Nanobody variants against YugN

The target was the uncharacterized protein YugN from Bacillus subtilis.

Target sequence: MIPIPSAIDGQSFLLQELEQVMKPLGYVINGGWEYDHGYFDYKIDDRDGYLFLRIPVNAVQGSLDERGAAVRIGTPFMLRQVFQADVDDHAEGGPFQSLFNQFSEPERRDAEIDPAFLDIGASLVKELEDVLLH

Starting nanobody, numbered sequentially along the chain: QVQLVESGGGLVQAGGSLRLSCAASGSTSSLNYIGWYRQAPGKQRELVAAIVGGGNTYYGDFVKGRFTISRGNAKNTVYLQMNSLSVEDTAVYYCAAKKTLRLFGPPNYWGQGTQVTVSS

Structure prediction before any mutation:
Amino acid sequence: MIPIPSAIDGQSFLLQELEQVMKPLGYVINGGWEYDHGYFDYKIDDRDGYLFLRIPVNAVQGSLDERGAAVRIGTPFMLRQVFQADVDDHAEGGPFQSLFNQFSEPERRDAEIDPAFLDIGASLVKELEDVLLH
Amino acid sequence: QVQLVESGGGLVQAGGSLRLSCAASGSTSSLNYIGWYRQAPGKQRELVAAIVGGGNTYYGDFVKGRFTISRGNAKNTVYLQMNSLSVEDTAVYYCAAKKTLRLFGPPNYWGQGTQVTVSS
Repeated sequence: MIPIPSAIDGQSFLLQELEQVMKPLGYVINGGWEYDHGYFDYKIDDRDGYLFLRIPVNAVQGSLDERGAAVRIGTPFMLRQVFQADVDDHAEGGPFQSLFNQFSEPERRDAEIDPAFLDIGASLVKELEDVLLH
Repeated sequence: QVQLVESGGGLVQAGGSLRLSCAASGSTSSLNYIGWYRQAPGKQRELVAAIVGGGNTYYGDFVKGRFTISRGNAKNTVYLQMNSLSVEDTAVYYCAAKKTLRLFGPPNYWGQGTQVTVSS
């Protein structure tokens, strides 16, 4: 994973307000939202595993599932996630595309993210800075 | 330029209720945050309650369900309903506004303040 430094790091917001702002921009909520941490994820690319910009958040007040929860943003980072395939012998429909067979996938190095994707990640973070801090 | 004018402060007995009002005027379309701060003698100003962005509300931990922030019929008026008041609530209450969605950090605009005194 590759960190993207940002002025939003360490800033606090109402979780409901972040959801109302970030979901229309293309972010989805992931992680253990019944506890004290979670993520807003933006899928950048899915042609070779999922490439995400991930915005970590931690509870400042209350738990993340409570009304009025306040959260602090951590350091944004990019990551490529390769999902292990569902090996259910019954071949049941409906698994997410992220459930690929990991045994046949080529080895990837985190430091080999295409510079074009790094520019996209930086632009997305700049958009968040503009919306949240201005 | 934004102007904030508080009203509704005064003297009230412990256990009583009081409603503060804040009227905002000027270039209010740029505001994303309107709220209430208070400052007791010898203490730092502290965030009491805020309405942020699309209308989501925040309350400081010490409020414990006793206060309610709301927006009036005219969107430029914000109220703080304070119930079950105690002597520890005695402070100058300030209306404040921000251009950003950040929950903490300094507001861009302050009112003049209104005194709330709770007697035993």

Every verdict on binding here came from a computed assessment of a predicted structure, and nothing was measured.

1. The first mutant combined V52F in CDR2 with R102G in CDR3. Val52 had rested on the target's Leu14, and Arg102 on its Gln11, Phe13 and Leu133. By the model, the mutant was more likely to bind than the start, and it became the running best. Phe52 reached both Leu14 and Glu17 of YugN, while Gly102 only grazed the surface. The binder's Asp61 gained a backbone hydrogen bond to target Gln61, although its Gly54 and Asn56 each lost a hydrogen bond. Broader aromatic packing or removal of the long arginine may have helped, but the effects could not be separated.

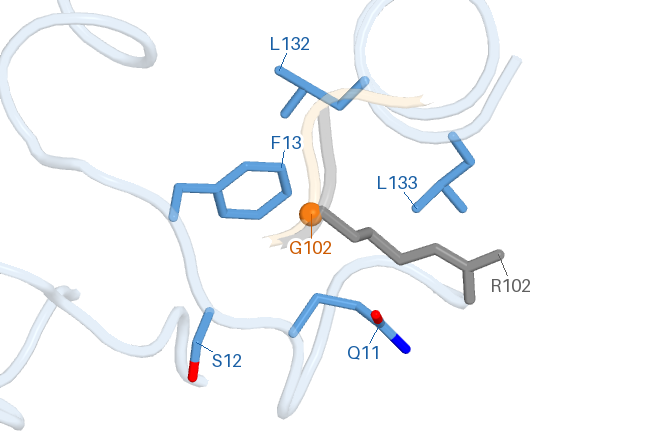
R102G near target Gln11, Phe13 and Leu133, with the old side chain gray, the new one orange and target residues blue. The close-ups each come from a single predicted structure, whose polar contacts are dashed; the text goes by what most predictions agree on, which may be fewer bonds.

2. G54T added a side chain at a CDR2 position that now had no steady contact with YugN. The model rated this mutant more likely to bind, and the swap was kept. Thr54 lay against target Glu17 and hydrogen-bonded to it, suggesting that a small hydroxyl side chain suited the nearby carboxylate.

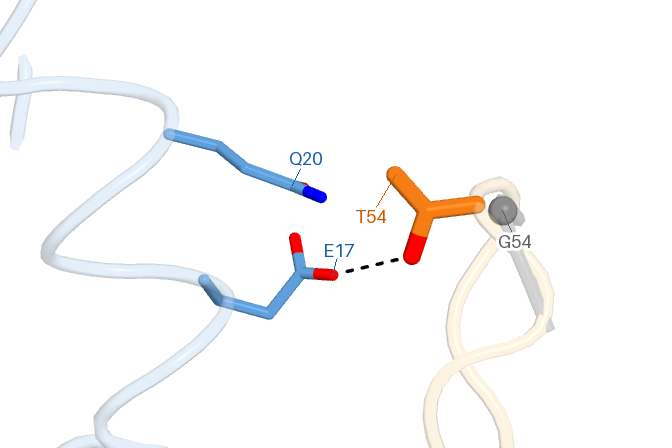
G54T beside target Glu17 and Gln20.

3. T54R and L103F came together. Thr54 had bonded to target Glu17, while Leu103 in CDR3 had touched target Ser12 and Phe13 and made a backbone-to-backbone hydrogen bond with Ser12. Predicted binding became far less likely, and both swaps were dropped. The nanobody could no longer be placed with confidence. A phenyl ring may have been too bulky beside the paired backbones, though the arginine could also have contributed.

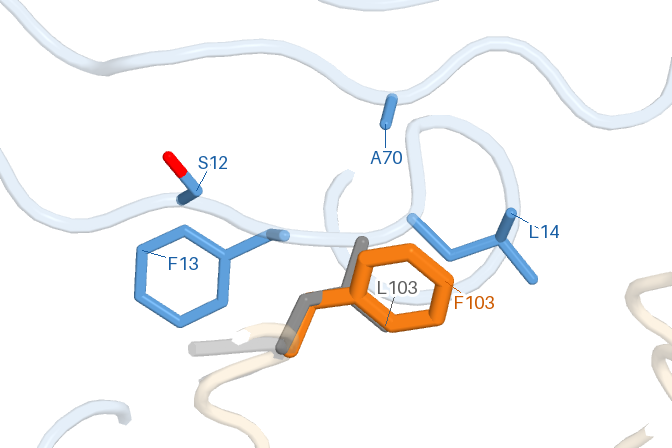
L103F with target Ser12, Phe13, Leu14 and Ala70.

4. T100I and L101I changed neighbours in CDR3. Thr100 had lain against Leu133 and His134 at the target's C-terminus, and Leu101 against its Phe13. The pair was far less likely to bind, by the model, so the running best stood. No reliable pose emerged to explain the loss. Removal of the threonine hydroxyl and new branching near the backbone at 101 were both possible causes.

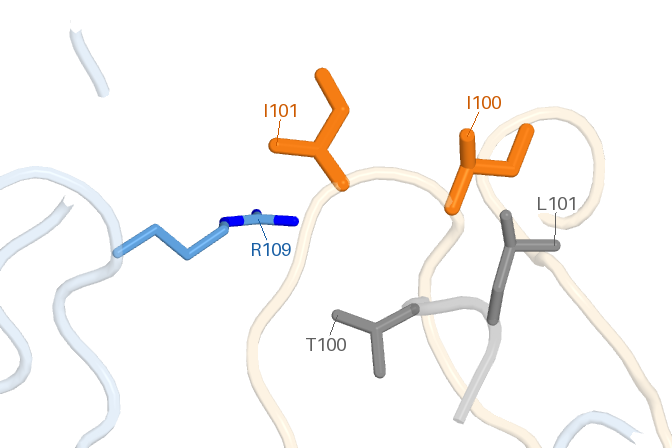
T100I and L101I with target Arg109, the earlier binder laid onto the mutant's pose.

5. F104D put a small acid in place of a CDR3 ring that had touched target Ser12 and Val60. Binding became more likely in the model, and this mutant took over as the running best. Asp104 gave up Val60 but stayed against Ser12 and hydrogen-bonded to its backbone, while the binder's Leu101 gained contact with target Glu17. This part of the target strand seemed better served by a hydrogen-bond acceptor than by hydrophobic bulk.

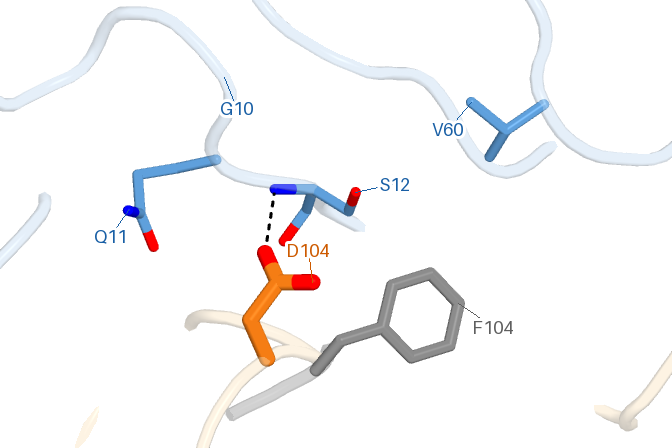
F104D among target Gly10, Gln11, Ser12 and Val60.

6. L101V was paired with G102P. Leu101 had contacted target Phe13 and Glu17, whereas Gly102 had only brushed Ser12 and Phe13. The modelled likelihood of binding hardly moved, and neither swap was retained. Val101 kept Phe13 and formed a backbone-to-backbone hydrogen bond with target Leu132, and Pro102 met target Gln11, Phe13 and Leu133. These additions brought no net benefit, perhaps because the shorter valine no longer reached Glu17.

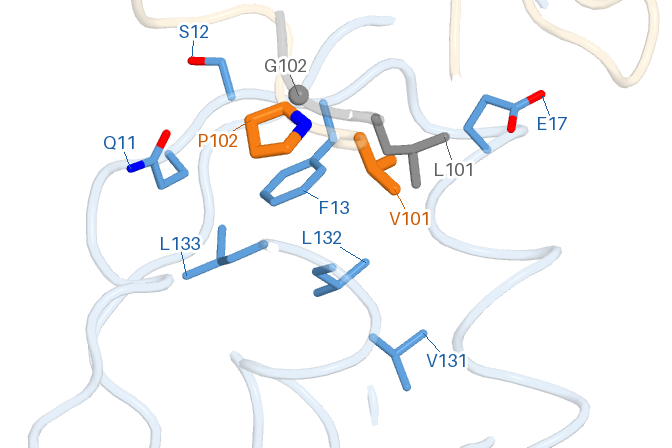
L101V and G102P near target Gln11, Phe13, Glu17, Leu132 and Leu133.

7. F52K introduced a positive charge where the phenyl ring had covered target Leu14 and Glu17. The model judged the mutant far less likely to bind, and Phe52 stayed. There was no trustworthy pose to inspect. Although lysine could in principle pair with Glu17, the position probably needed a nonpolar surface against Leu14, which both valine and phenylalanine had supplied.

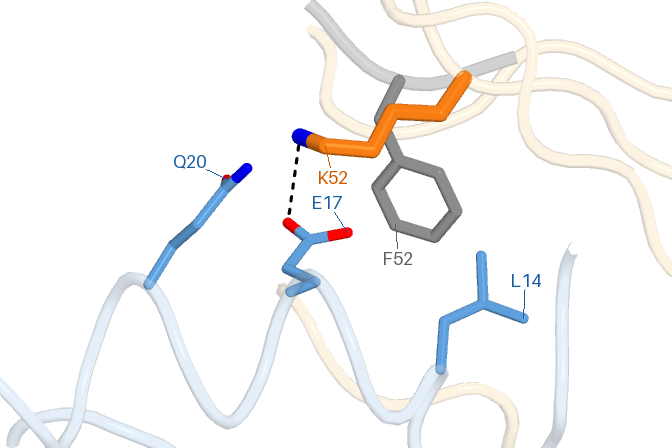
F52K with target Leu14, Glu17 and Gln20.

8. Y58V and L101Y took a tyrosine out of CDR2 and put one into CDR3. Tyr58 had sat against target Leu14, Gln61 and Ala70, hydrogen-bonding to Gln61, and Leu101 had touched target Phe13 and Glu17. This mutant was predicted to be far less likely to bind and was set aside. Tyr101 reached Phe13 and Val21 of YugN, but Val58 held no steady contact, and the binder's Tyr59 and Asp61 lost their backbone hydrogen bonds to Gln61. Loosening of that patch was a plausible cause, though Tyr101 may have shared the blame.

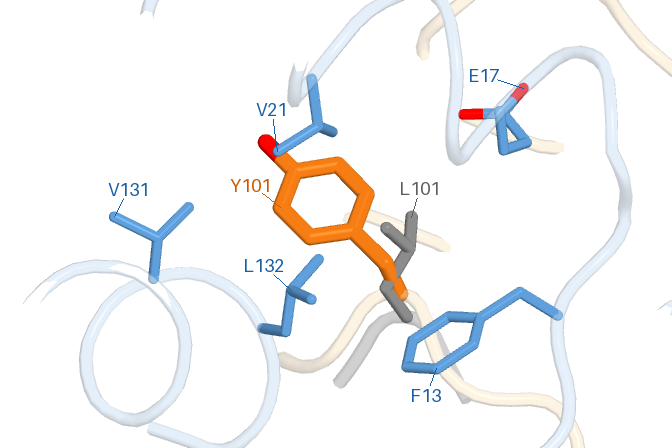
L101Y near target Phe13, Glu17, Val21 and Leu132.

9. Y58M changed only the tyrosine that had spanned target Leu14, Gln61 and Ala70. By the model, binding was less likely, and the running best was unchanged. Met58 found no lasting partner, and the bonds from the binder's Tyr59 and Asp61 to Gln61 vanished again. A new contact between binder Lys64 and target Leu64 did not make up for them. The tyrosine apparently helped hold its neighbours against the target in a way that a flexible hydrophobic chain could not.

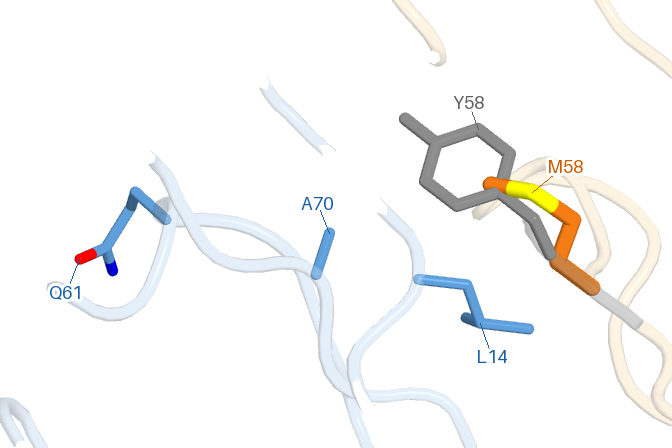
Y58M beside target Leu14, Gln61 and Ala70.

10. T54K replaced the threonine that had hydrogen-bonded to target Glu17. The mutant came out about as likely to bind in the model, so threonine remained. Lys54 formed a salt bridge with Glu17 and leaned on target Gln20. One polar interaction had probably just replaced another, since the cost of desolvating and ordering a lysine can cancel much of a salt bridge's benefit.

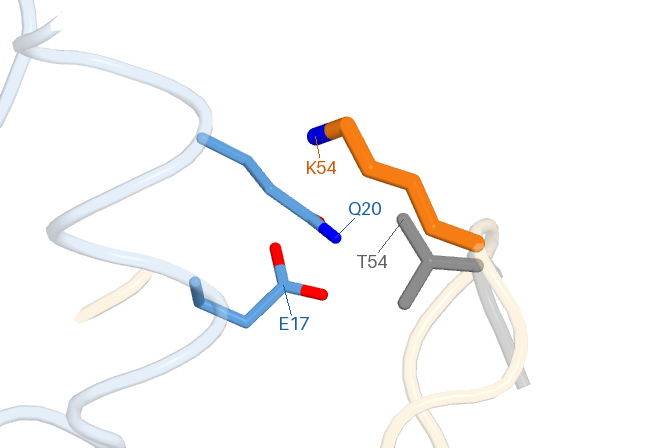
T54K with target Glu17 and Gln20.

11. D104H exchanged the aspartate bonded to the backbone of target Ser12 for an imidazole ring. It left the nanobody far less likely to bind, according to the model, and was discarded. His104 only skimmed Ser12 and lacked the backbone bond, although the binder's Leu103 picked up target Ala70. The compact carboxylate seemed better shaped to accept that hydrogen bond.

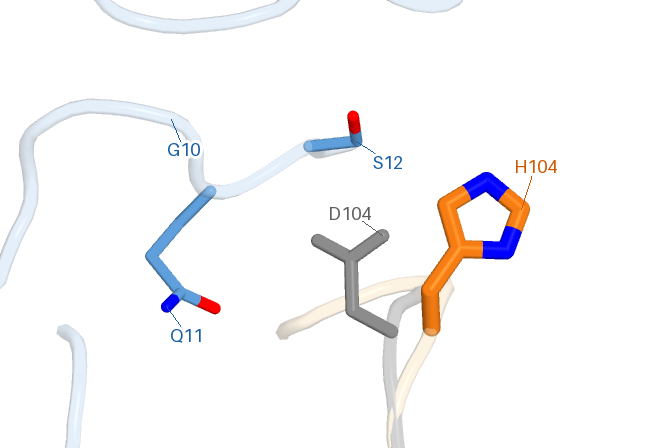
D104H next to target Gly10, Gln11 and Ser12.

12. L103V shortened the residue that had paired with the backbone of target Ser12 and rested on Ser12 and Phe13. The predicted chance of binding fell sharply, and leucine was kept. Val103 preserved those same contacts, so they did not explain the size of the fall. Elsewhere, the binder's Asp61 lost its backbone bond to target Gln61 and its Thr100 left target His134, hinting that the smaller side chain altered how the nanobody sat.

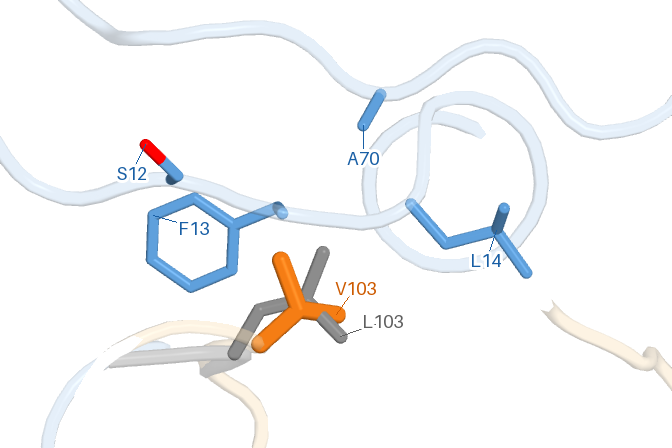
L103V among target Ser12, Phe13, Leu14 and Ala70.

13. L31I in CDR1 accompanied G102P in CDR3. Leu31 had made no steady contact with YugN, and Gly102 had lightly touched its Ser12 and Phe13. The model found this mutant slightly more likely to bind, and both swaps entered the running best. Ile31 likewise had no steady partner, while Pro102 settled on Phe13 and the binder's Asp104 gained contact with target Gln11. Proline may have stiffened the loop in a useful shape, but an indirect effect of Ile31 could not be excluded.

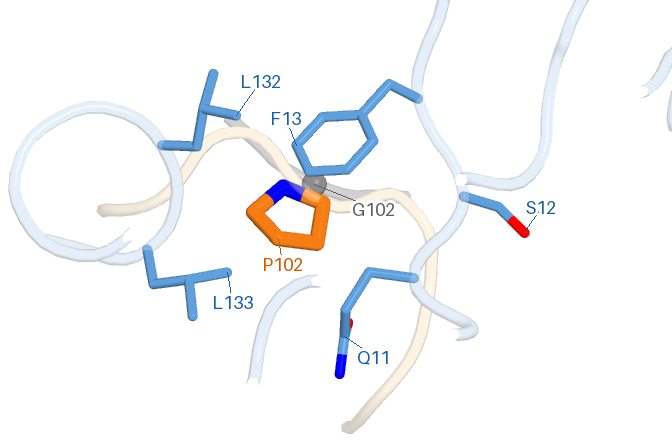
G102P near target Gln11, Ser12, Phe13 and Leu133.

14. T54S removed a methyl group from the residue that had both touched and hydrogen-bonded to target Glu17. Binding was about equally likely by the model, and the swap was not adopted. Ser54 kept the hydrogen bond, but neither it nor the binder's Leu101 packed against Glu17 any longer, while Asp104 gained a salt bridge to target Arg72. The methyl group appeared dispensable, or its loss was offset elsewhere.

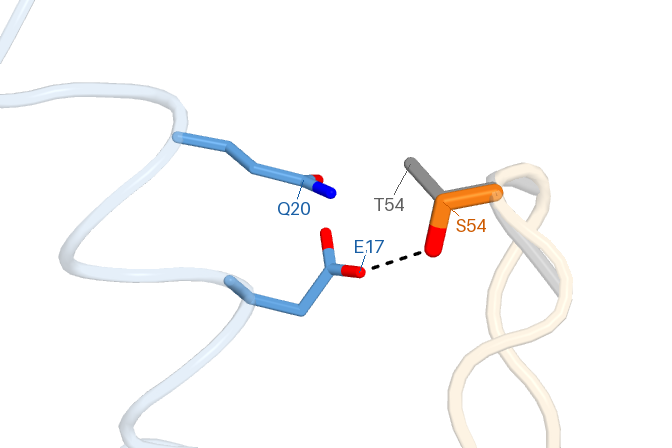
T54S beside target Glu17 and Gln20.

15. D104H was tried again, now alongside Ile31 and Pro102. Here Asp104 had touched target Gln11 and Ser12, with hydrogen bonds to both the backbone and side chain of Ser12. The mutant was less likely to bind in the model, and aspartate stayed. His104 managed a hydrogen bond to Ser12, but not to its backbone, despite extra packing from the binder's Leu101 and Pro102. That backbone bond, missing with phenylalanine and in both histidine mutants, was the likeliest source of aspartate's advantage.

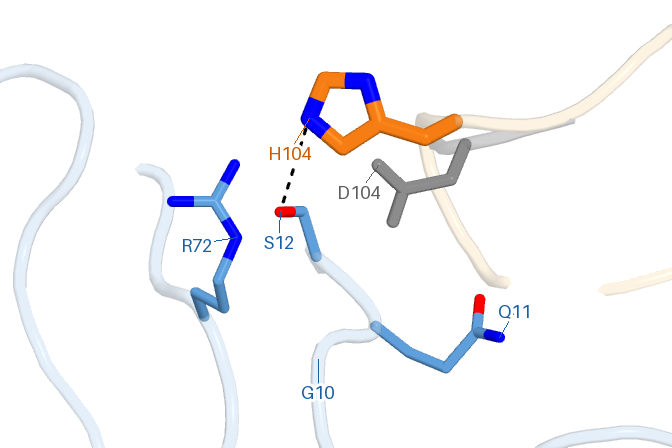
D104H with target Gly10, Gln11, Ser12 and Arg72.

16. T54K was also repeated on the updated running best, where Thr54 still bonded to target Glu17. The model saw essentially no change in the likelihood of binding, and the running best held. This time Lys54 made only glancing contact with Glu17 and Gln20, and the binder's Thr100 came away from target Leu133 and His134. The thinner contacts did not account for the even result, which suggested that a firm bond from position 54 was not essential.

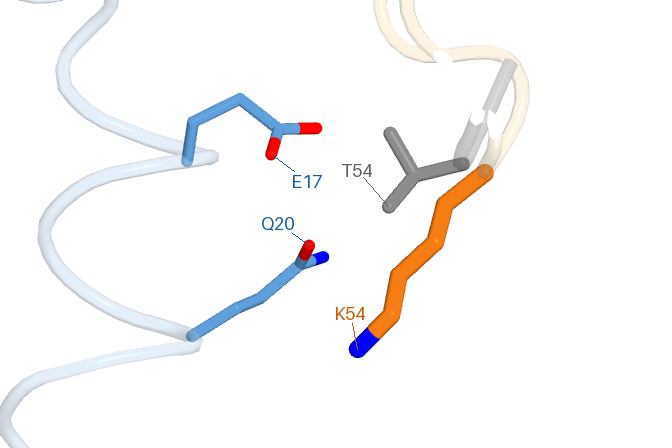
T54K near target Glu17 and Gln20.

17. N56S in CDR2 was combined with P102I. Asn56 had rested on target Gln16 and hydrogen-bonded to Glu17 and Gln20, while Pro102 had lain on target Phe13. Predicted binding was about as likely as before, and neither swap was carried forward. Ser56 bonded to Gln16 and Glu17, and Ile102 spread over target Gln11, Phe13 and Leu133. The binder's Asp104 gained a salt bridge with target Arg72, but it, Tyr58 and Thr100 each lost some packing. The gains and losses may simply have balanced.

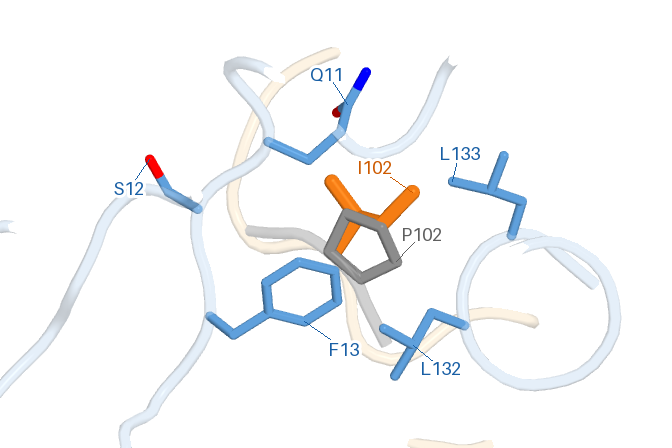
P102I among target Gln11, Ser12, Phe13 and Leu133.

18. L103I moved the branch point of the side chain that had contacted target Ser12 and Phe13. By the model, the mutant was neither clearly more nor less likely to bind, and leucine remained. Ile103 reproduced both the packing and the backbone pairing with Ser12. Since isoleucine branches as valine does, valine's problem had probably been its smaller volume.

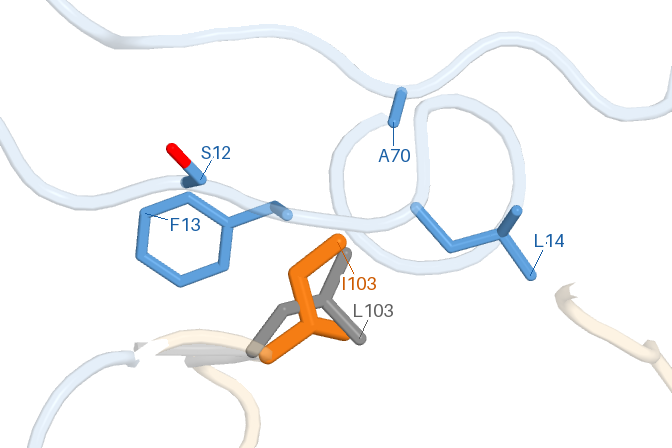
L103I with target Ser12, Phe13, Leu14 and Ala70.

19. L103T placed a small hydroxyl side chain where leucine had met target Ser12 and Phe13. The model made binding far less likely, and the swap was rejected. No dependable pose was found. Threonine is about the size of valine and more polar, so it presumably offered too little hydrophobic surface for this site.

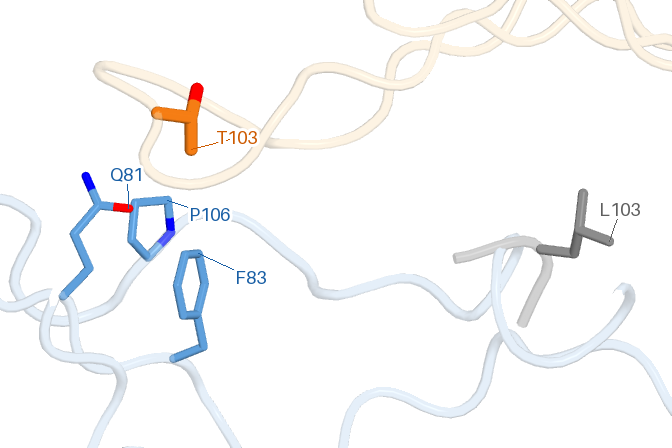
L103T with target Gln81, Phe83 and Pro106, the earlier binder laid onto the mutant's pose.

The best design overall was mutant 13, which differed from the start by L31I, V52F, G54T, R102P (by way of glycine) and F104D. By the model it was far more likely to bind than the starting nanobody, and its interface was predicted with confidence.

Final sequence: QVQLVESGGGLVQAGGSLRLSCAASGSTSSINYIGWYRQAPGKQRELVAAIFGTGNTYYGDFVKGRFTISRGNAKNTVYLQMNSLSVEDTAVYYCAAKKTLPLDGPPNYWGQGTQVTVSS

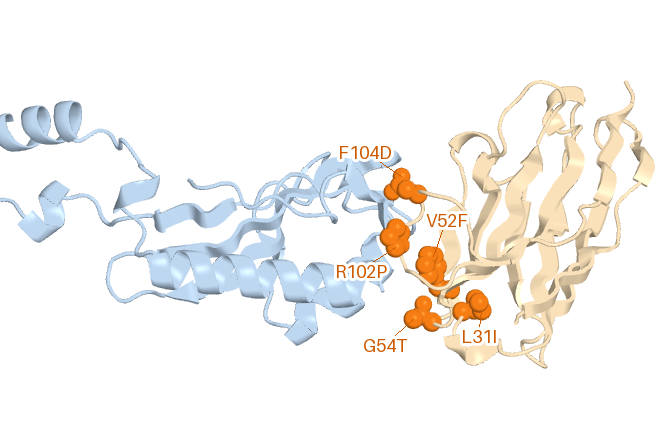
The whole final complex, with YugN pale blue, the nanobody pale orange and the side chains that differ from the start as orange spheres.

Taken together, the predictions favored a CDR3 that ran along the target strand from Gln11 to Phe13. Binder position 103 paired with the backbone of target Ser12 and needed an aliphatic side chain the size of leucine or isoleucine. Position 104 did best as aspartate, probably because it could also bond to that backbone. Thr100 and Leu101 extended the contact to the target's C-terminus and to its Phe13 and Glu17, though neither was varied alone. Position 102 appeared permissive, with glycine, proline and isoleucine all present in competitive designs.

In CDR2, the predictions favored aromatic rings around target Leu14: phenylalanine at 52 and tyrosine at 58, the latter apparently supporting the bonds from Tyr59 and Asp61 to target Gln61. Small polar residues at 54 and 56 suited the target helix bearing Gln16, Glu17 and Gln20. At 54, threonine did better than glycine, and serine and lysine roughly matched threonine.

The swaps to avoid, by the model, were lysine at 52, methionine at 58, valine or threonine at 103, and histidine or a return to phenylalanine at 104. The pairs T54R with L103F, T100I with L101I, and Y58V with L101Y were also strongly disfavored. Extra contacts and salt bridges did not reliably raise the predicted likelihood of binding, whereas the favored designs consistently kept the backbone bonds at target Ser12 and Gln61 and well-sized nonpolar side chains over its Phe13 and Leu14.